The target was a type II toxin-antitoxin system RelE/ParE family toxin from a Candidatus Bathyarchaeota archaeon.

Target sequence: MTYTVLLSRQAENFYKKLNTPLKDKVREALIALQNQPRLGKPLHGDLKGNYSIRIGKIRIIYSVSEKDKTIYTVAIGPRKTVYQK

Starting binder: QETIFEKFLEAMKQGKSPKDFAKFMEKVAKHMSDENRDLFILIMKSMFEIFMRLRKKKKGKSLILQ

Every structure and binding effect described here was computed, and none was measured.

## Trial 1: The tail

We began with S62K/I64F/Q66E. Binder I64 rested against target L6, while S62 and Q66 only grazed target L7 and R27. The variant ranked about level with the start, which remained the incumbent. K62 met target T4 and formed a backbone hydrogen bond with V5, F64 lay against L30, and E66 found no steady partner. The tail seemingly traded contacts without net gain.

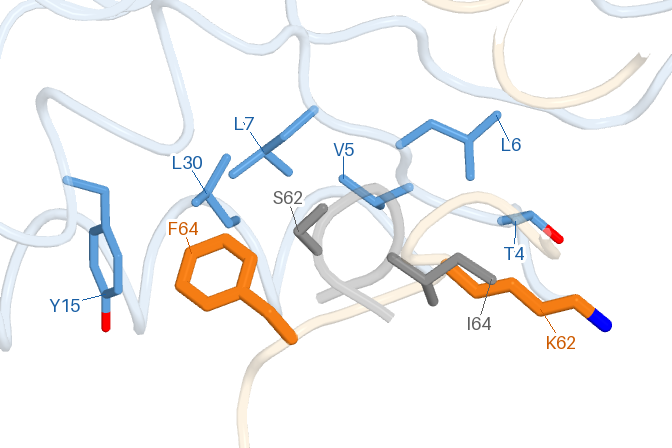
I64F and S62K near target T4, V5, L6 and L30, with the old binder laid onto the new pose, old side chains gray, new ones orange and target residues blue. The close-ups each come from a single predicted structure, whose polar contacts are dashed; only those that persist from model to model count as bonds in the text.

## Trial 2: Three hydrophobic positions

Next came F5M/I50A/I64A. Binder F5 touched target L47 and N50, I50 sat among L6, L7, S8 and Y72, and I64 touched L6. Predicted binding was far weaker. No reliable pose emerged, perhaps because so much nonpolar surface disappeared at once.

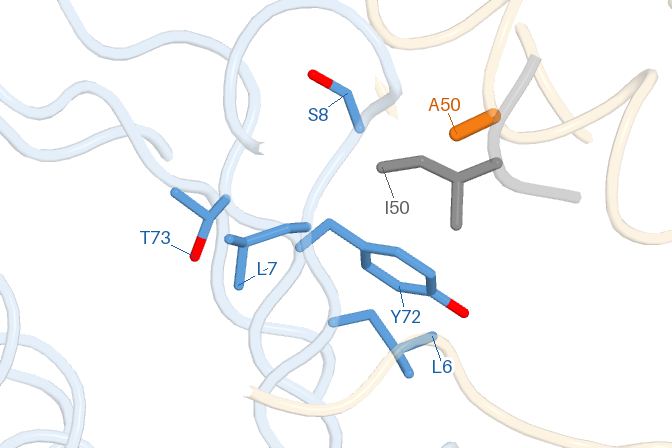
I50A beside target L6, L7, S8 and Y72.

## Trial 3: Helices 1 and 3

In E10Y/K13H/I43F, binder E10 and K13 had formed salt bridges with target K67 and D68, respectively, and I43 had nestled against N50, I61 and V74. This combination ranked much lower, and the binder could not be placed with confidence. Lost charge pairing or crowding by phenylalanine could each have been responsible.

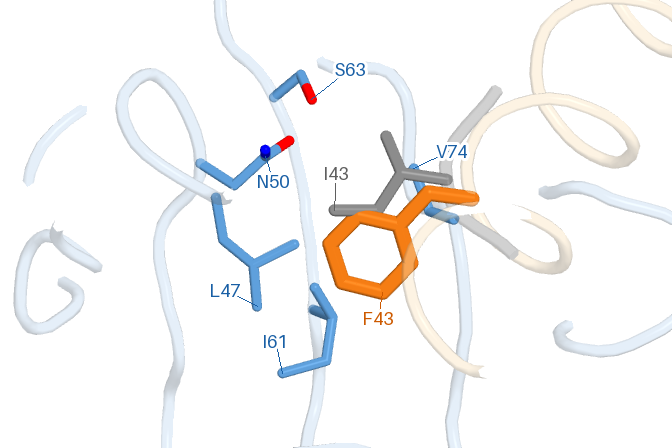
I43F beside target N50, I61 and V74.

## Trial 4: The loop before helix 3

M32I changed a binder residue lying against target D46. It outperformed the incumbent in silico and replaced it. Isoleucine kept the contact, and neighboring binder S33 gained backbone and side-chain hydrogen bonds to D46. The stiffer, branched residue may have positioned the loop for those bonds.

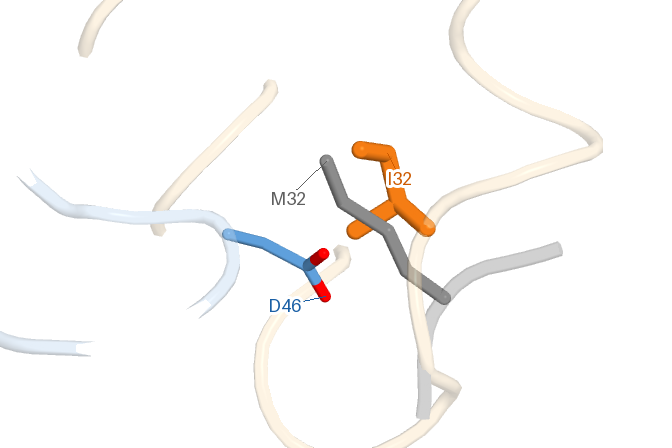
M32I beside target D46.

## Trial 5: Helix 3 and the following loop

We then tried S46G/K58E/G60A. Binder S46 touched target V74 and hydrogen-bonded to its backbone, while K58 and G60 had no steady partners. Predicted binding was stronger, and all three mutations were carried forward.

G46 made little contact, but E58 formed a salt bridge with target R9, and A60 a backbone hydrogen bond with L7. Binder D38, L42 and M47 picked up target Q84, V82 and V74, respectively, although binder E49 lost its salt bridge to R9. Closer seating of the helix or better anchoring of the loop might explain the gain, but no mutation was tested alone.

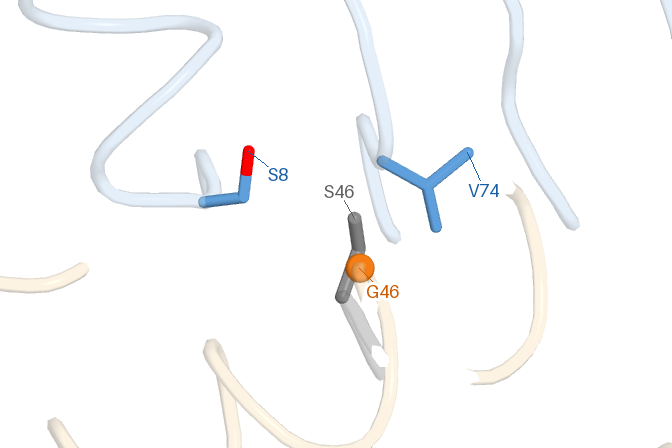
S46G beside target S8 and V74.

## Trial 6: Helix 2

H31K replaced a binder histidine that just brushed target D46. The ranking was essentially unchanged, and the incumbent stayed. Despite its positive charge, lysine found no lasting partner, suggesting that this position lay outside the working interface.

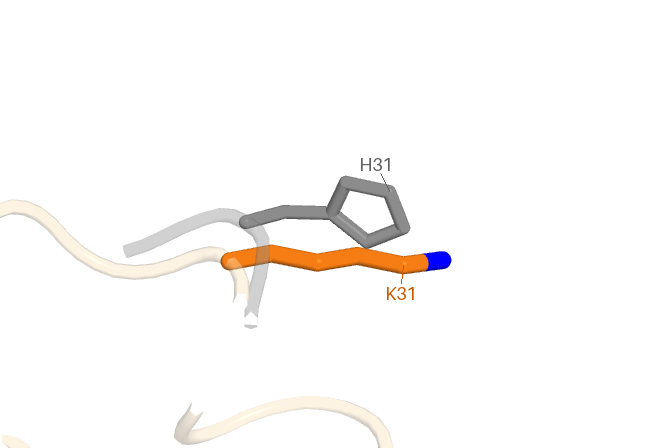
H31K, with no target residue close enough to draw.

## Trial 7: The middle of helix 3

Binder M47 lay against target S63 and V74 when we tested M47Y. The mutation was predicted to weaken binding. Tyrosine added hydrogen bonds to target N50 and S63 and reached Y72, but binder F5, D38 and L42 lost contacts with target N50, Q84 and V82. Accommodating the ring probably disturbed the surrounding fit.

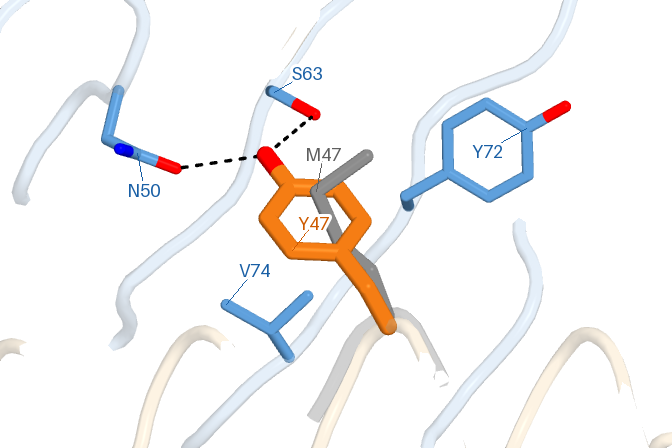
M47Y among target N50, S63, Y72 and V74.

## Trial 8: Position 50

I50Y altered the binder isoleucine seated among target L6, L7, S8 and Y72. It underperformed badly in silico. Tyrosine retained only L6 and Y72, and binder M47 and E49 came away from target S63 and S8. The site appeared too tight for a large ring.

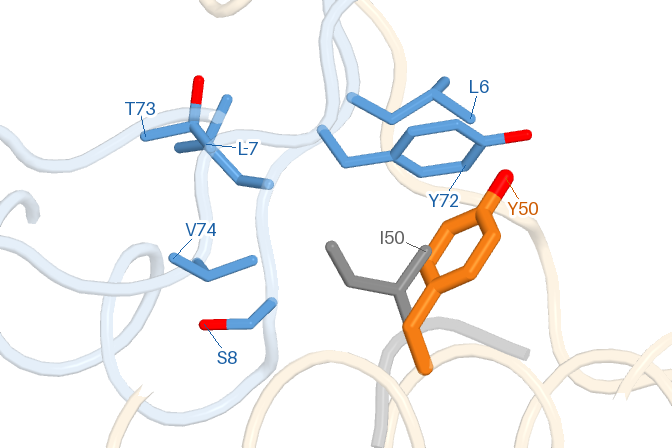
I50Y beside target L6, L7, S8 and Y72.

## Trial 9: Positions 32 and 47

For I32V/M47K, the original contacts were binder I32 with target D46, and M47 with S63 and V74. The pair ranked far below the incumbent. Valine still touched D46, and lysine hydrogen-bonded to target N50, but binder F5 and L9 in helix 1 lost their packing. Burying a charge beside target V74 was the likelier problem, though the valine's effect was not isolated.

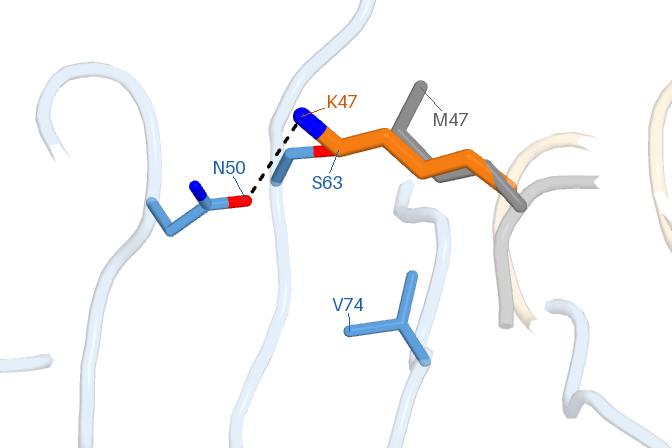
M47K beside target N50, S63 and V74.

## Trial 10: Position 65

L65I changed a binder tail residue that by now only skimmed target V5 and Q34. Predicted binding held about steady, so the mutation was not adopted. Isoleucine made no persistent contact, and there had apparently been little to lose.

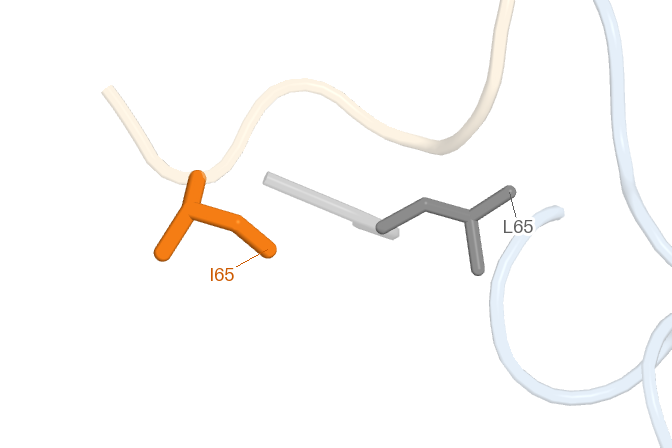
L65I, with the old binder laid onto the new pose and no target residue close enough to draw.

## Trial 11: Three phenylalanines

Then came F5L/F40L/F51L. Binder F5 touched target L47 and N50, F40 also touched L47, and F51 touched Y72. The variant ranked lower. Binder L40 kept its contact, but L5 and L51 scarcely reached the target, and S33 lost its backbone bond to target D46. Leucine may have been too small to fill the space left by the rings.

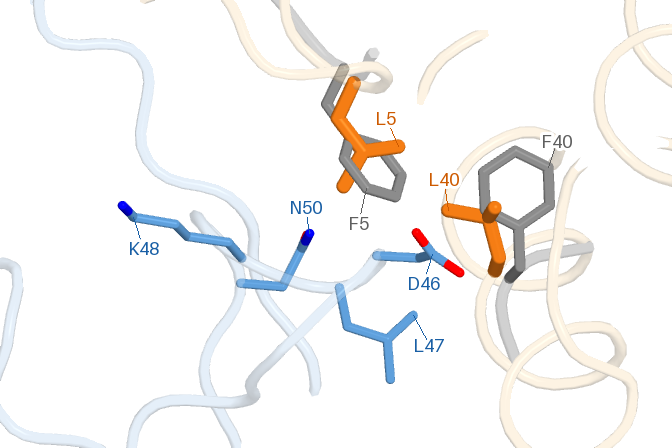
F5L and F40L around target D46, L47, K48 and N50.

## Trial 12: Positions 50 and 53

I50M/R53D replaced binder I50, with its contacts to target L6, L7, S8 and Y72, and binder R53. That arginine hydrogen-bonded to the backbone of target L7 and S8 and paired with E12, despite lying near positively charged R9. Together, the mutations were predicted to weaken binding.

Methionine extended to target T73 and V74, and aspartate formed a salt bridge with R9. These additions may not have repaid the loss of arginine's network, although methionine's flexibility could also have carried a cost.

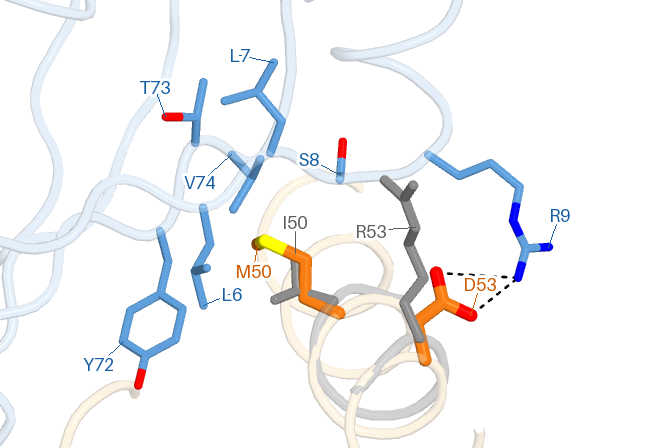
I50M and R53D near target L6, L7, S8, R9 and Y72.

## Trial 13: Position 61

K61T shortened a binder loop residue in faint contact with target V5 and L6. It ranked alongside the incumbent without displacing it. Threonine merely grazed those residues and L7, so this side chain probably mattered little.

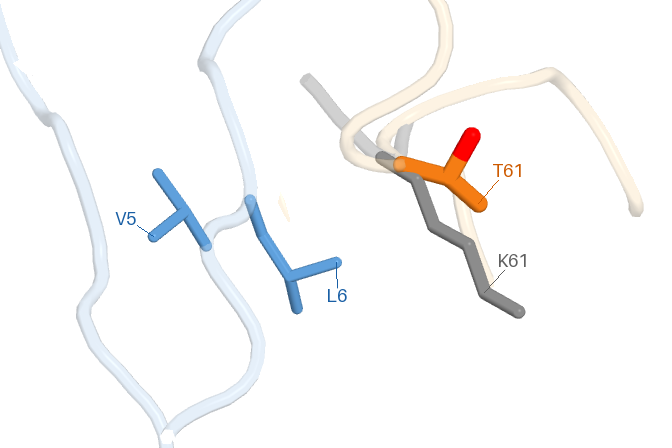
K61T near target V5 and L6.

## Trial 14: Position 40

With F40N, we changed a binder phenylalanine resting on target L47. Predicted binding became much weaker. Asparagine still touched that leucine, while binder D38 and M47 lost target Q84 and S63. A small polar amide presumably covered the leucine poorly, and may also have loosened the binder's own core.

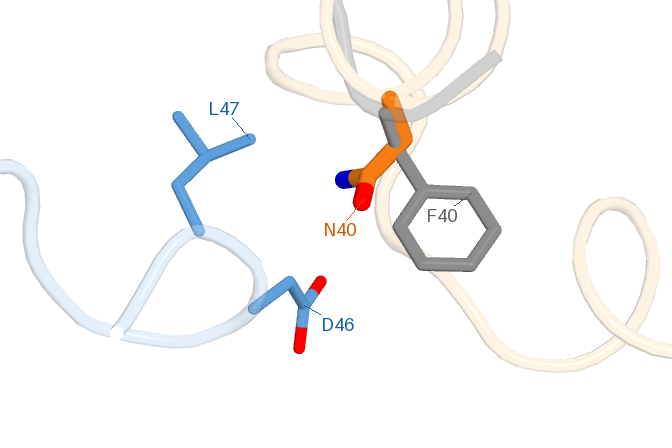
F40N beside target D46 and L47.

## Trial 15: Positions 47 and 49

Before M47L/E49D, binder M47 touched target S63 and V74, while E49 lay against S8 and R9 and hydrogen-bonded to the backbone of R9 and Q10. The variant ranked higher and became the incumbent.

Binder L47 settled against target Y72 and V74. D49 kept the backbone bond to R9 and added a salt bridge with it. Leucine plausibly supplied nonpolar packing without tyrosine's bulk or lysine's charge, but either mutation could have driven the gain.

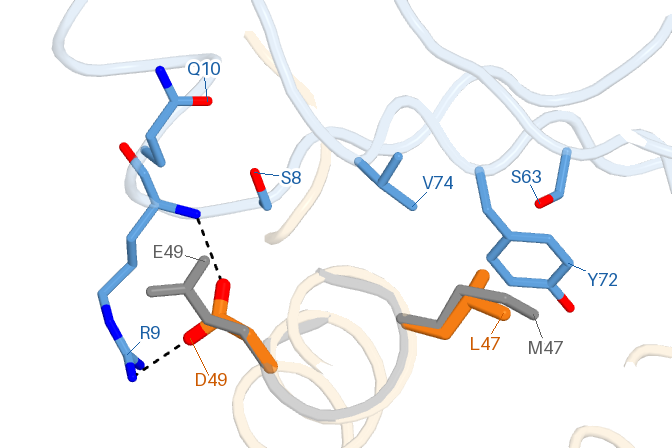
E49D and M47L near target S8, R9, Y72 and V74.

## Trial 16: Along helix 3

In L42Q/R53Y/L54Y, binder L42 had touched target A75 and V82, R53 had engaged L7, S8, R9 and E12, and L54 had touched L6. The set underperformed in silico. Q42 exchanged A75 for a hydrogen bond to the backbone of target T81, and Y54 stayed on L6. Y53 only leaned on R9, so the loss of arginine's polar bonds was again a plausible cause.

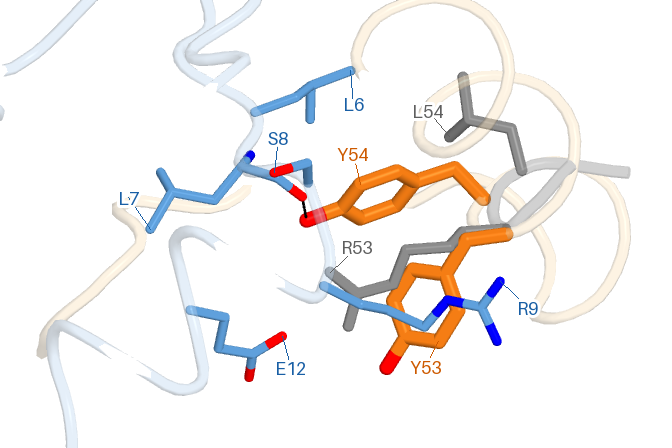
R53Y and L54Y beside target L6, L7, S8, R9 and E12.

## Trial 17: Positions 46 and 53

G46Y/R53Y replaced binder G46, which lightly touched target S8 and V74, and R53, with its bonds to L7, S8 and E12. It ranked far lower. Y46 reached target Q10, V74 and A75, but binder L42 and L54 lost A75 and L6, and Y53 again kept only R9. The ring at 46 may have wedged the helix away, compounding the loss of arginine.

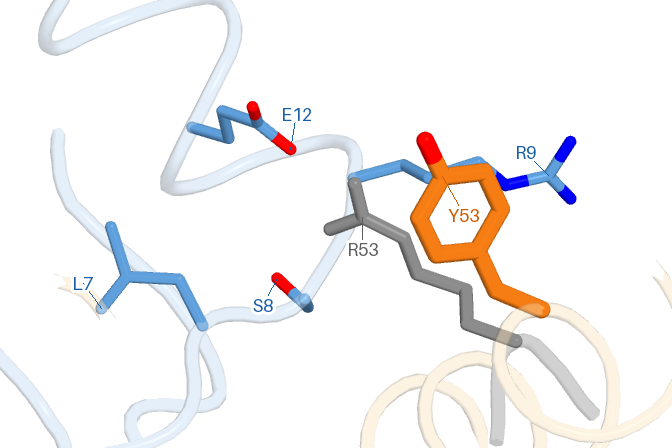
R53Y beside target L7, S8, R9 and E12.

## What the predictions favored

The best design came from trial 15 and carried M32I/S46G/M47L/E49D/K58E/G60A. It ranked far above the start, with a confidently predicted interface.

Final binder: QETIFEKFLEAMKQGKSPKDFAKFMEKVAKHISDENRDLFILIMKGLFDIFMRLRKKEKAKSLILQ

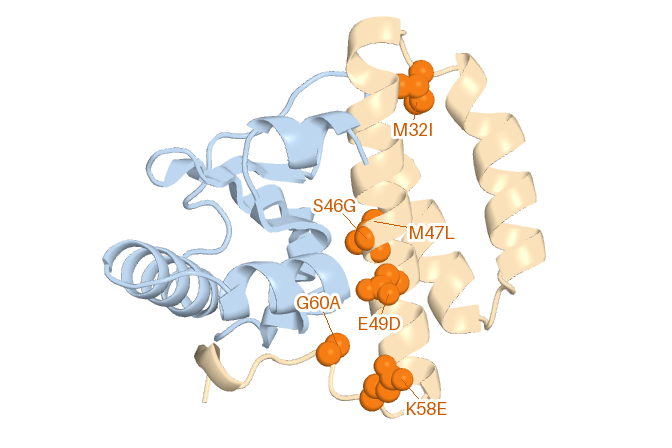
The final complex, with the target pale blue, the binder pale orange and side chains that differ from the start as orange spheres.

The predictions favored a snug nonpolar face on binder helix 3: I43 against target I61 and V74, L47 against Y72 and V74, and I50 against L6, L7 and Y72. Binder F5 and F40 covered target L47, and F51 met Y72. Glycine at binder position 46 fitted the best design, though it was never tested alone.

Around that face, the favored polar contacts were binder R53 with target E12 and the L7 and S8 backbone, D49 with R9, and E10 and K13 with K67 and D68. Binder I32 appeared to help S33 bond to target D46, while A60 paired with the backbone of L7. The substitutions tried at binder positions 31, 61 and 65 made little difference.

The clearest things to avoid were tyrosine at binder position 47 or 50 and asparagine at 40. Combined mutations also argued against lysine at 47, bulk at 46, shrinking the phenylalanines and replacing R53. Extra contacts at one position often failed to improve predicted binding when the surrounding fit suffered.